# Binder design against a late promoter transcription accessory protein

The target is the late promoter transcription accessory protein from Caudoviricetes.

Target sequence: MTLMTEFSKSKTVVSIEIENQKLQDDCSYLEAMIEWADKNNIDVEDIPLLISDVLIAKLKAEQIELNAVKSEKATSTGSLNQWL

Starting minibinder: QEEEEEEEEAAEILKGMGPEAAAKILKRFRRKRRRTKKIRRRIRKALRRYREKLLNKNNPLPSPITEEFMLALKEHLRKLEEAEKKSQ

This is the structural model for those sequences.
Amino acid sequence: MTLMTEFSKSKTVVSIEIENQKLQDDCSYLEAMIEWADKNNIDVEDIPLLISDVLIAKLKAEQIELNAVKSEKATSTGSLNQWL
Amino acid sequence: QEEEEEEEEAAEILKGMGPEAAAKILKRFRRKRRRTKKIRRRIRKALRRYREKLLNKNNPLPSPITEEFMLALKEHLRKLEEAEKKSQ
Repeated sequence: MTLMTEFSKSKTVVSIEIENQKLQDDCSYLEAMIEWADKNNIDVEDIPLLISDVLIAKLKAEQIELNAVKSEKATSTGSLNQWL
Repeated sequence: QEEEEEEEEAAEILKGMGPEAAAKILKRFRRKRRRTKKIRRRIRKALRRYREKLLNKNNPLPSPITEEFMLALKEHLRKLEEAEKKSQ
């Protein structure tokens, strides 16, 4: 018996819903996944089982990008450039 | 620190705006702050449940994909907590 018996959406549909959540909330992929899981009563640790490999790759790319921005933008600059 | 910068930018924009436009921007800013706090709480809960599952010797080992995802959650939580400390 698994919790997935109540969940019937394909990985493609789930991934589209997460993309829409990200646009609606103007947030990261990781945050959109967490919000989506909360709305659907899905445990956060189960998310990787329900999303496509493409979305996992997008999450990994996003994490790399955020780390690069963090290392370039020291707090002393505090500039708008990283948001434009 | 990013919270502080966002507040300063919002205040500067608000100086040239009518009260209704300013109120919309402030509501969006407050909603973003509340969402961030909720995200941190959800991540902490997930990491706690994951750790408890790992300690239970009857559970199978997690997949590599799940392990990588949980590491991303942990790192994201660390970043959010660092930003929170600097804003105080």

Every structure and outcome here reflects a computer's prediction of the interface rather than a laboratory measurement.

## Mutant 1

Problem: With the starting binder as the reference, what does E5D/K86R do?

Solution: Predicted affinity is essentially unchanged, and the reference stays. Both swaps preserve charge, and neither position, in the binder's first and third helices, touches the target steadily before or after.

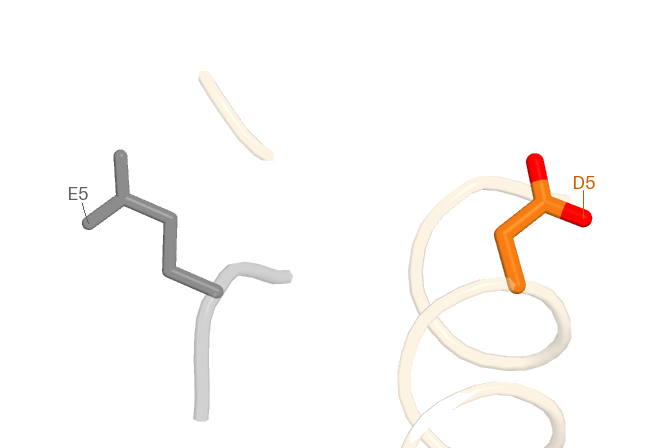
Close-up of E5D, with the old side chain gray and the new one orange; no target residue, which would be blue, is near enough to appear. Dashes in these pictures mark polar contacts in a single prediction; only those that persist from model to model count as bonds in the text.

## Mutant 2

Problem: How does I65E/T66D, in helix 3, affect the binder?

Solution: It is predicted to improve binding and becomes the reference. The old side chains only graze the target, and the acidic replacements make no steady contact. The pose shifts, however: binder K38 settles against target D38, and binder R42 reaches target V44 and the I42 backbone, while binder K53 loses its salt bridge to target E45. Any benefit seems indirect.

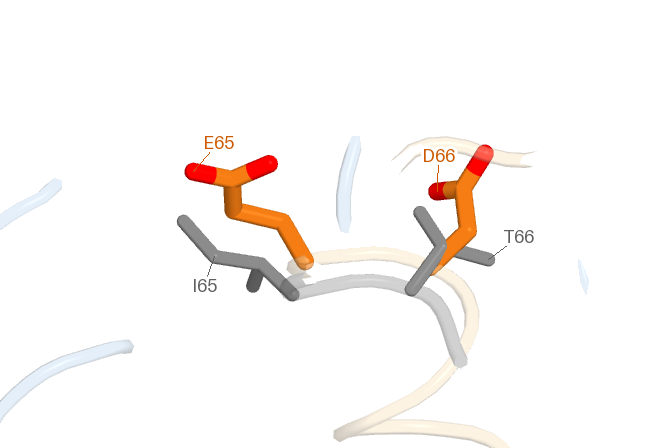
Close-up of I65E/T66D, with no target residue near enough to draw.

## Mutant 3

Problem: What follows from K32R/D66Q/H76R?

Solution: Computed binding goes down, so the swaps are dropped. Binder R32, like K32, stays clear of the target. Binder Q66 gains hydrogen bonds to target D46 and the E45 backbone, and R76 replaces histidine's hydrogen bond to target E31 with a salt bridge. Meanwhile, binder R35 and K38 lose their salt bridges to target D25 and D38, which may outweigh the gains.

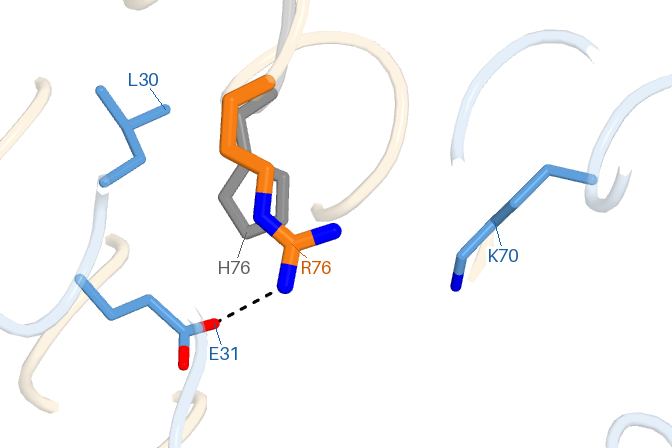
H76R beside target L30, E31 and K70.

## Mutant 4

Problem: How does L47Q/R51Q/L73V compare with the reference?

Solution: It is predicted to bind far more weakly and is discarded. In helix 2, binder L47 skims target W83, while R51 lies against target W83 and L84 and hydrogen-bonds to the W83 backbone. Neither glutamine holds on. In helix 3, binder L73 rests on target L30 and V44, but the shorter valine merely brushes L30. Two separate hydrophobic patches loosen together.

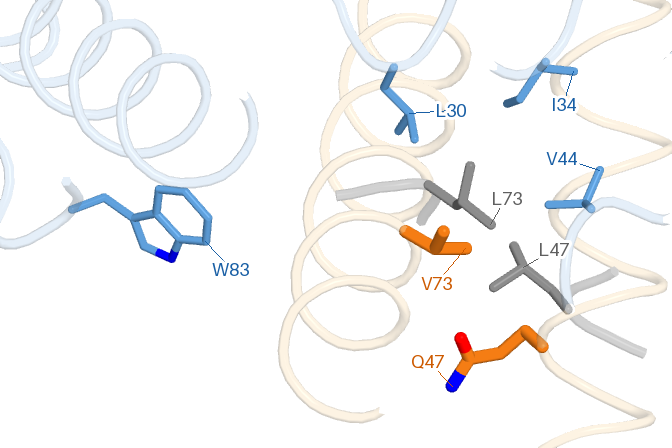
L47Q and L73V with target L30, I34, V44 and W83.

## Mutant 5

Problem: What is the effect of L55K/H76R?

Solution: The predicted effect is negative, and the reference stands. Binder K55 still touches target L84, but binder R51 no longer does. R76 keeps histidine's contact with target L30 and forms a salt bridge to target E31. A charged lysine may suit the nonpolar L84 less well than leucine, though neither swap is isolated.

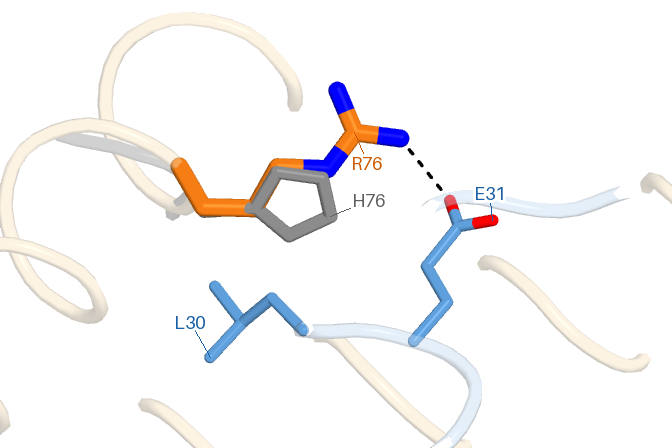
H76R next to target L30 and E31.

## Mutant 6

Problem: Where does R35L/I39K/L73V leave the interface?

Solution: Predicted affinity is much lower, and the mutant is set aside. No reliable pose emerges, so only the old contacts offer clues. Binder R35 pairs with target D25, I39 covers target E31 and I34, and L73 covers target L30 and V44. Removing a salt bridge while charging one hydrophobic contact and shortening another is plausibly too much.

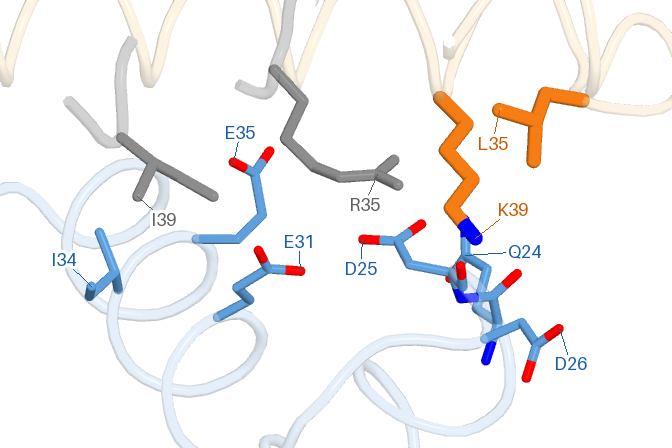
R35L and I39K overlaid on the earlier pose, near target Q24, D25, D26, E31, I34 and E35.

## Mutant 7

Problem: What happens with Y50Q/L71M?

Solution: The pair is predicted to impair binding and is not kept. Binder Y50 and L71, from helices 2 and 3, both press on target W83, and neither replacement does. Binder R51 and L54 also lose contacts with the target's C-terminal tail. The broad tryptophan ring probably favors aromatic or branched neighbors over these flexible ones.

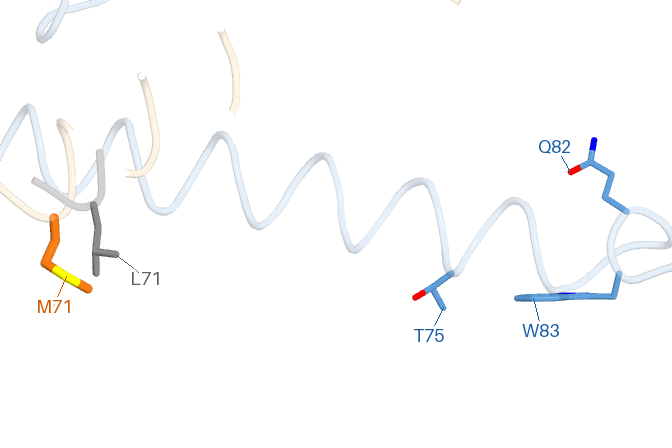
L71M with target T75, Q82 and W83.

## Mutant 8

Problem: How does the binder fare with L54M/L55M/L71R?

Solution: Computed binding goes down sharply, leaving the reference in place. Binder L54 meets target L80 and W83, L55 meets target L84, and L71 meets target W83. No replacement makes steady contact, and binder Y50 and R51 also stop packing there. The leucines appear to form a cradle for the target's tail.

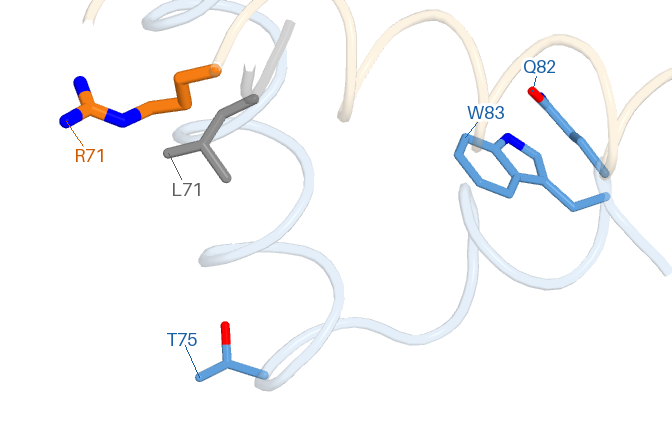
L71R shown with target T75, Q82 and W83.

## Mutant 9

Problem: What does N59L/A72I/K79M change?

Solution: This mutant is predicted to bind more tightly and becomes the reference. Binder A72, in helix 3, touches only target Q63, whereas isoleucine also reaches target L30 and L59. Binder loop position 59 stays out of contact, and M79 gives up lysine's hydrogen bond to target N67. Better hydrophobic filling at 72 is the likeliest explanation, although the swaps are not tested separately.

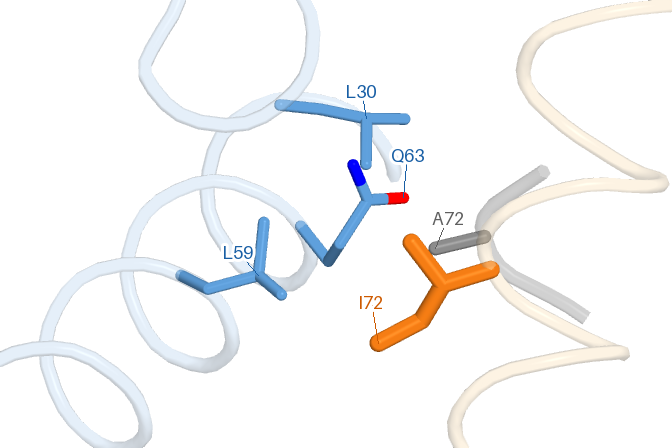
A72I among target L30, L59 and Q63.

## Mutant 10

Problem: What comes of L73R/H76R/R78L, all in helix 3?

Solution: The predicted effect is strongly negative, with no dependable pose, so the reference is retained. Replacing binder R78 removes a positive charge near target K70, which might seem helpful. But L73R puts a charge where leucine fits against target L30 and V44, a probable mismatch. H76R also alters the binder's contact point with target L30 and E31.

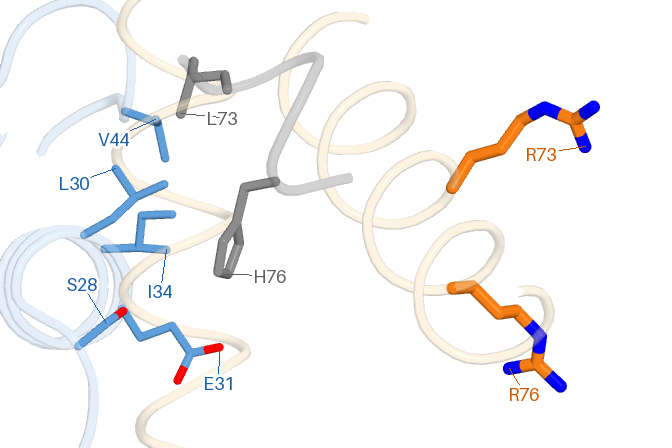
L73R and H76R overlaid on the earlier pose, with target S28, L30, E31, I34 and V44.

## Mutant 11

Problem: What do the tyrosines of R35Y/F69Y do?

Solution: They are predicted to impair binding and are not carried forward. Binder Y35 hydrogen-bonds to target D25 but cannot supply arginine's salt bridge. Binder F69 nestles among target L30, V44, P48 and L59; tyrosine bonds to the V44 backbone but loses L30, as does binder I72. The added hydroxyl may disturb the fit in this nonpolar pocket.

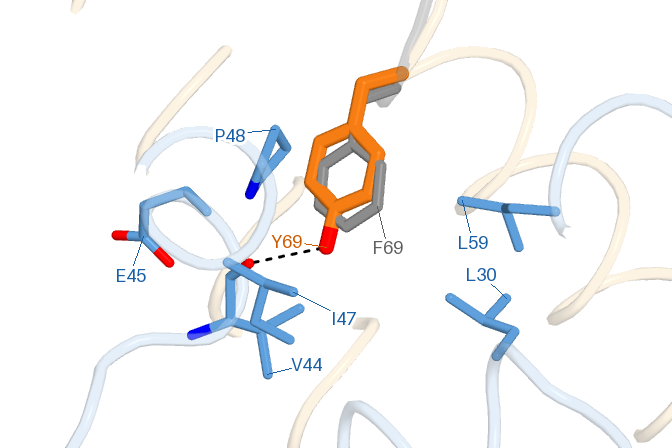
F69Y amid target L30, V44, E45, I47, P48 and L59.

## Mutant 12

Problem: How does K57P/L61P/D66Q perform?

Solution: Predicted affinity is lower, and the reference holds. Neither binder loop position contacts the target, before or after. As in mutant 3, binder Q66 gains contacts with target E45, D46 and L49 while binder K38 loses target D38. That trade may be unfavorable, or the prolines may constrain the loop.

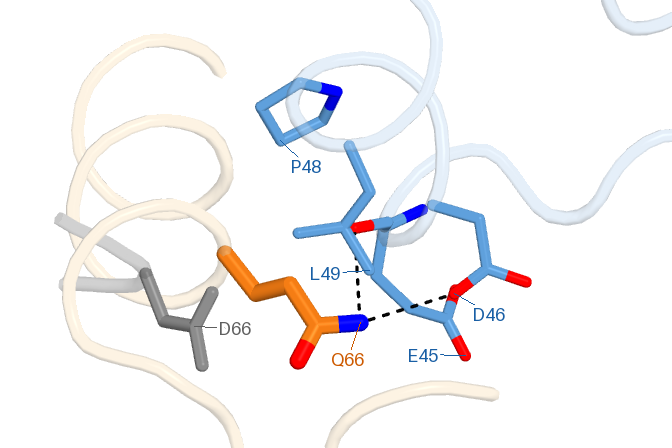
D66Q near target E45, D46, P48 and L49.

## Mutant 13

Problem: What results from E67Y/L73V?

Solution: The mutant is predicted to bind more weakly and is dropped. Binder Y67 lies against target W83 and hydrogen-bonds to it, where glutamate only grazes. Yet V73 hardly reaches leucine's partners, target L30 and V44, and binder I72 also loses L30. Every mutant carrying L73V has lower predicted affinity, suggesting that valine is too short.

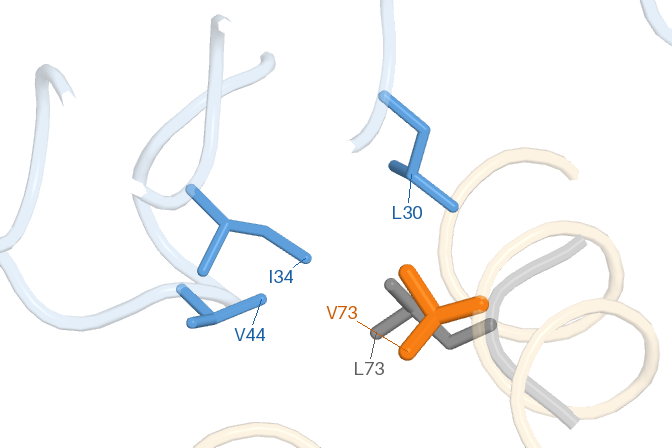
L73V facing target L30, I34 and V44.

## Mutant 14

Problem: How does I13E/I39T/H76R measure up?

Solution: Computed binding stays about level, and the reference is unchanged. Binder position 13 remains out of contact, and T39, branched like isoleucine, keeps target E31 and I34. Binder R76 retains target L30 but turns from E31 toward E62, Q63 and L66. Arginine can apparently be accommodated here, so the earlier declines cannot simply be blamed on H76R.

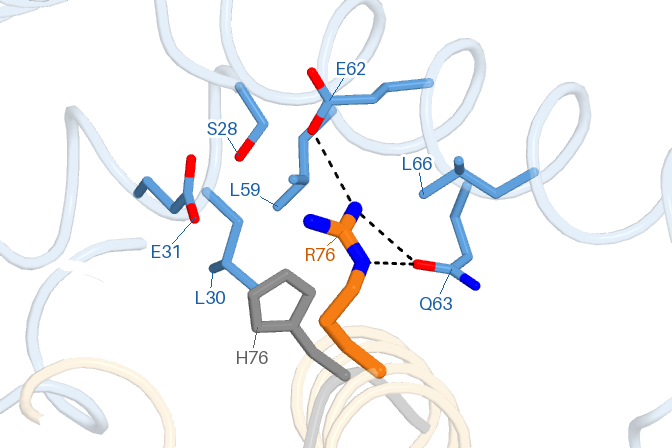
H76R with target S28, L30, E31, L59, E62, Q63 and L66.

## Mutant 15

Problem: What about Q1S/I13E, at the binder's N-terminus and in helix 1?

Solution: The predicted effect is neutral, and neither swap is adopted. Old and new side chains alike make no lasting target contact, consistent with helix 1 lying outside the interface.

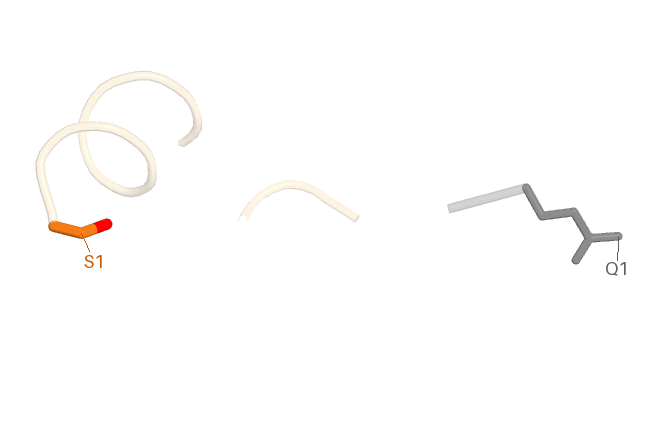
Close-up of Q1S, with no target residue in range.

## Mutant 16

Problem: What does R35I/R49H/Y50K do to helix 2's contribution?

Solution: It is predicted to impair binding severely and is discarded. Binder I35 touches target D25 without arginine's salt bridge. H49 offers a hydrogen bond to target E45 in place of salt bridges to D43 and E45. K50 abandons tyrosine's contact with target W83, and binder R51 and L54 lose tail contacts. Electrostatic and hydrophobic losses probably add up.

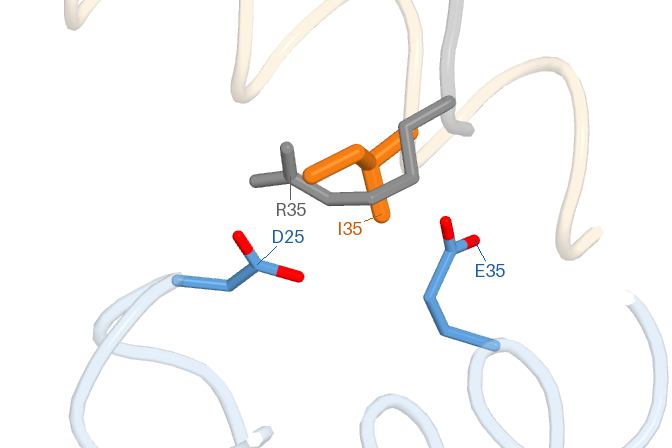
R35I beside target D25 and E35.

## Mutant 17

Problem: How does K74L/R78K affect binding?

Solution: Computed binding goes down, and the reference remains. Binder K74 lies along target W83 and hydrogen-bonds to the target Q82 backbone; leucine does neither, and binder Y50 and R51 lose their packing on the tail. Binder K78 loses arginine's contact with target K70, and relieving that repulsion apparently does not compensate.

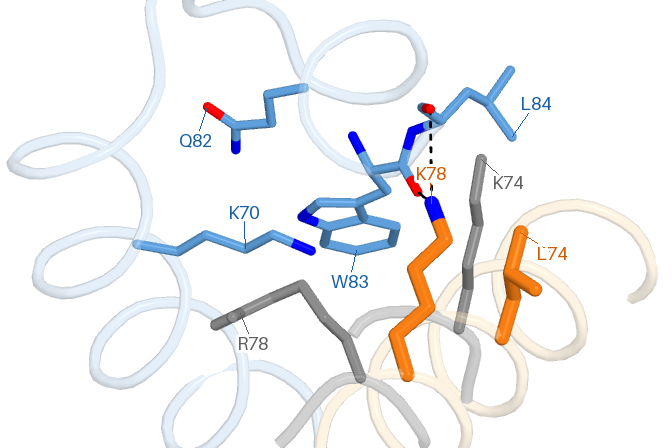
K74L/R78K with target K70, Q82, W83 and L84.

## The resulting design

The best design is mutant 9, which carries N59L/I65E/T66D/A72I/K79M and is predicted to bind far more tightly than the starting binder.

Final sequence: QEEEEEEEEAAEILKGMGPEAAAKILKRFRRKRRRTKKIRRRIRKALRRYREKLLNKNLPLPSPEDEEFMLILKEHLRMLEEAEKKSQ

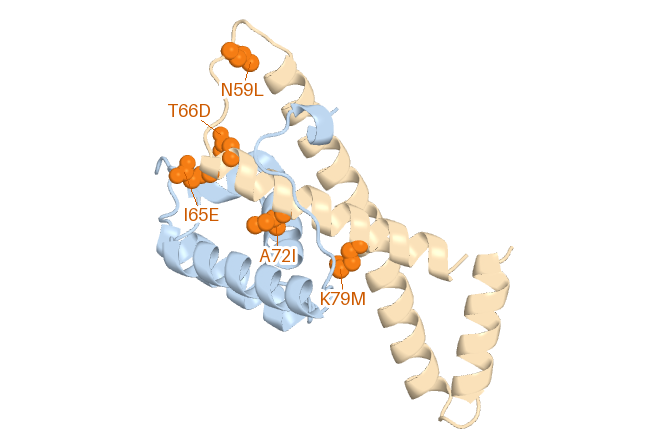
The final complex, with the target pale blue, the binder pale orange and the side chains that differ from the start as orange spheres.

## What this target wants

The predictions favor large nonpolar side chains at binder positions 69, 72 and 73, covering target L30, V44, P48 and L59. Binder I39 and I43 cover target I34, with threonine apparently tolerated at 39. Target L80, W83 and L84 form a second patch, suited to an aromatic ring at binder 50, leucines at 54, 55 and 71, and long, backbone-bonding R51 and K74.

Around these patches, the predictions favor positive charges at binder 35, 38, 42 and 49, facing target D25, E35, D38, D43 and E45. Acidic residues at binder 65 and 66 are favored despite making no steady contact.

Since the swaps come in groups, individual preferences remain inferences. The predictions argue against shortening or charging binder L73, removing R35's charge, loosening the cradle around target W83, and gaining peripheral hydrogen bonds at the expense of existing packing or salt bridges.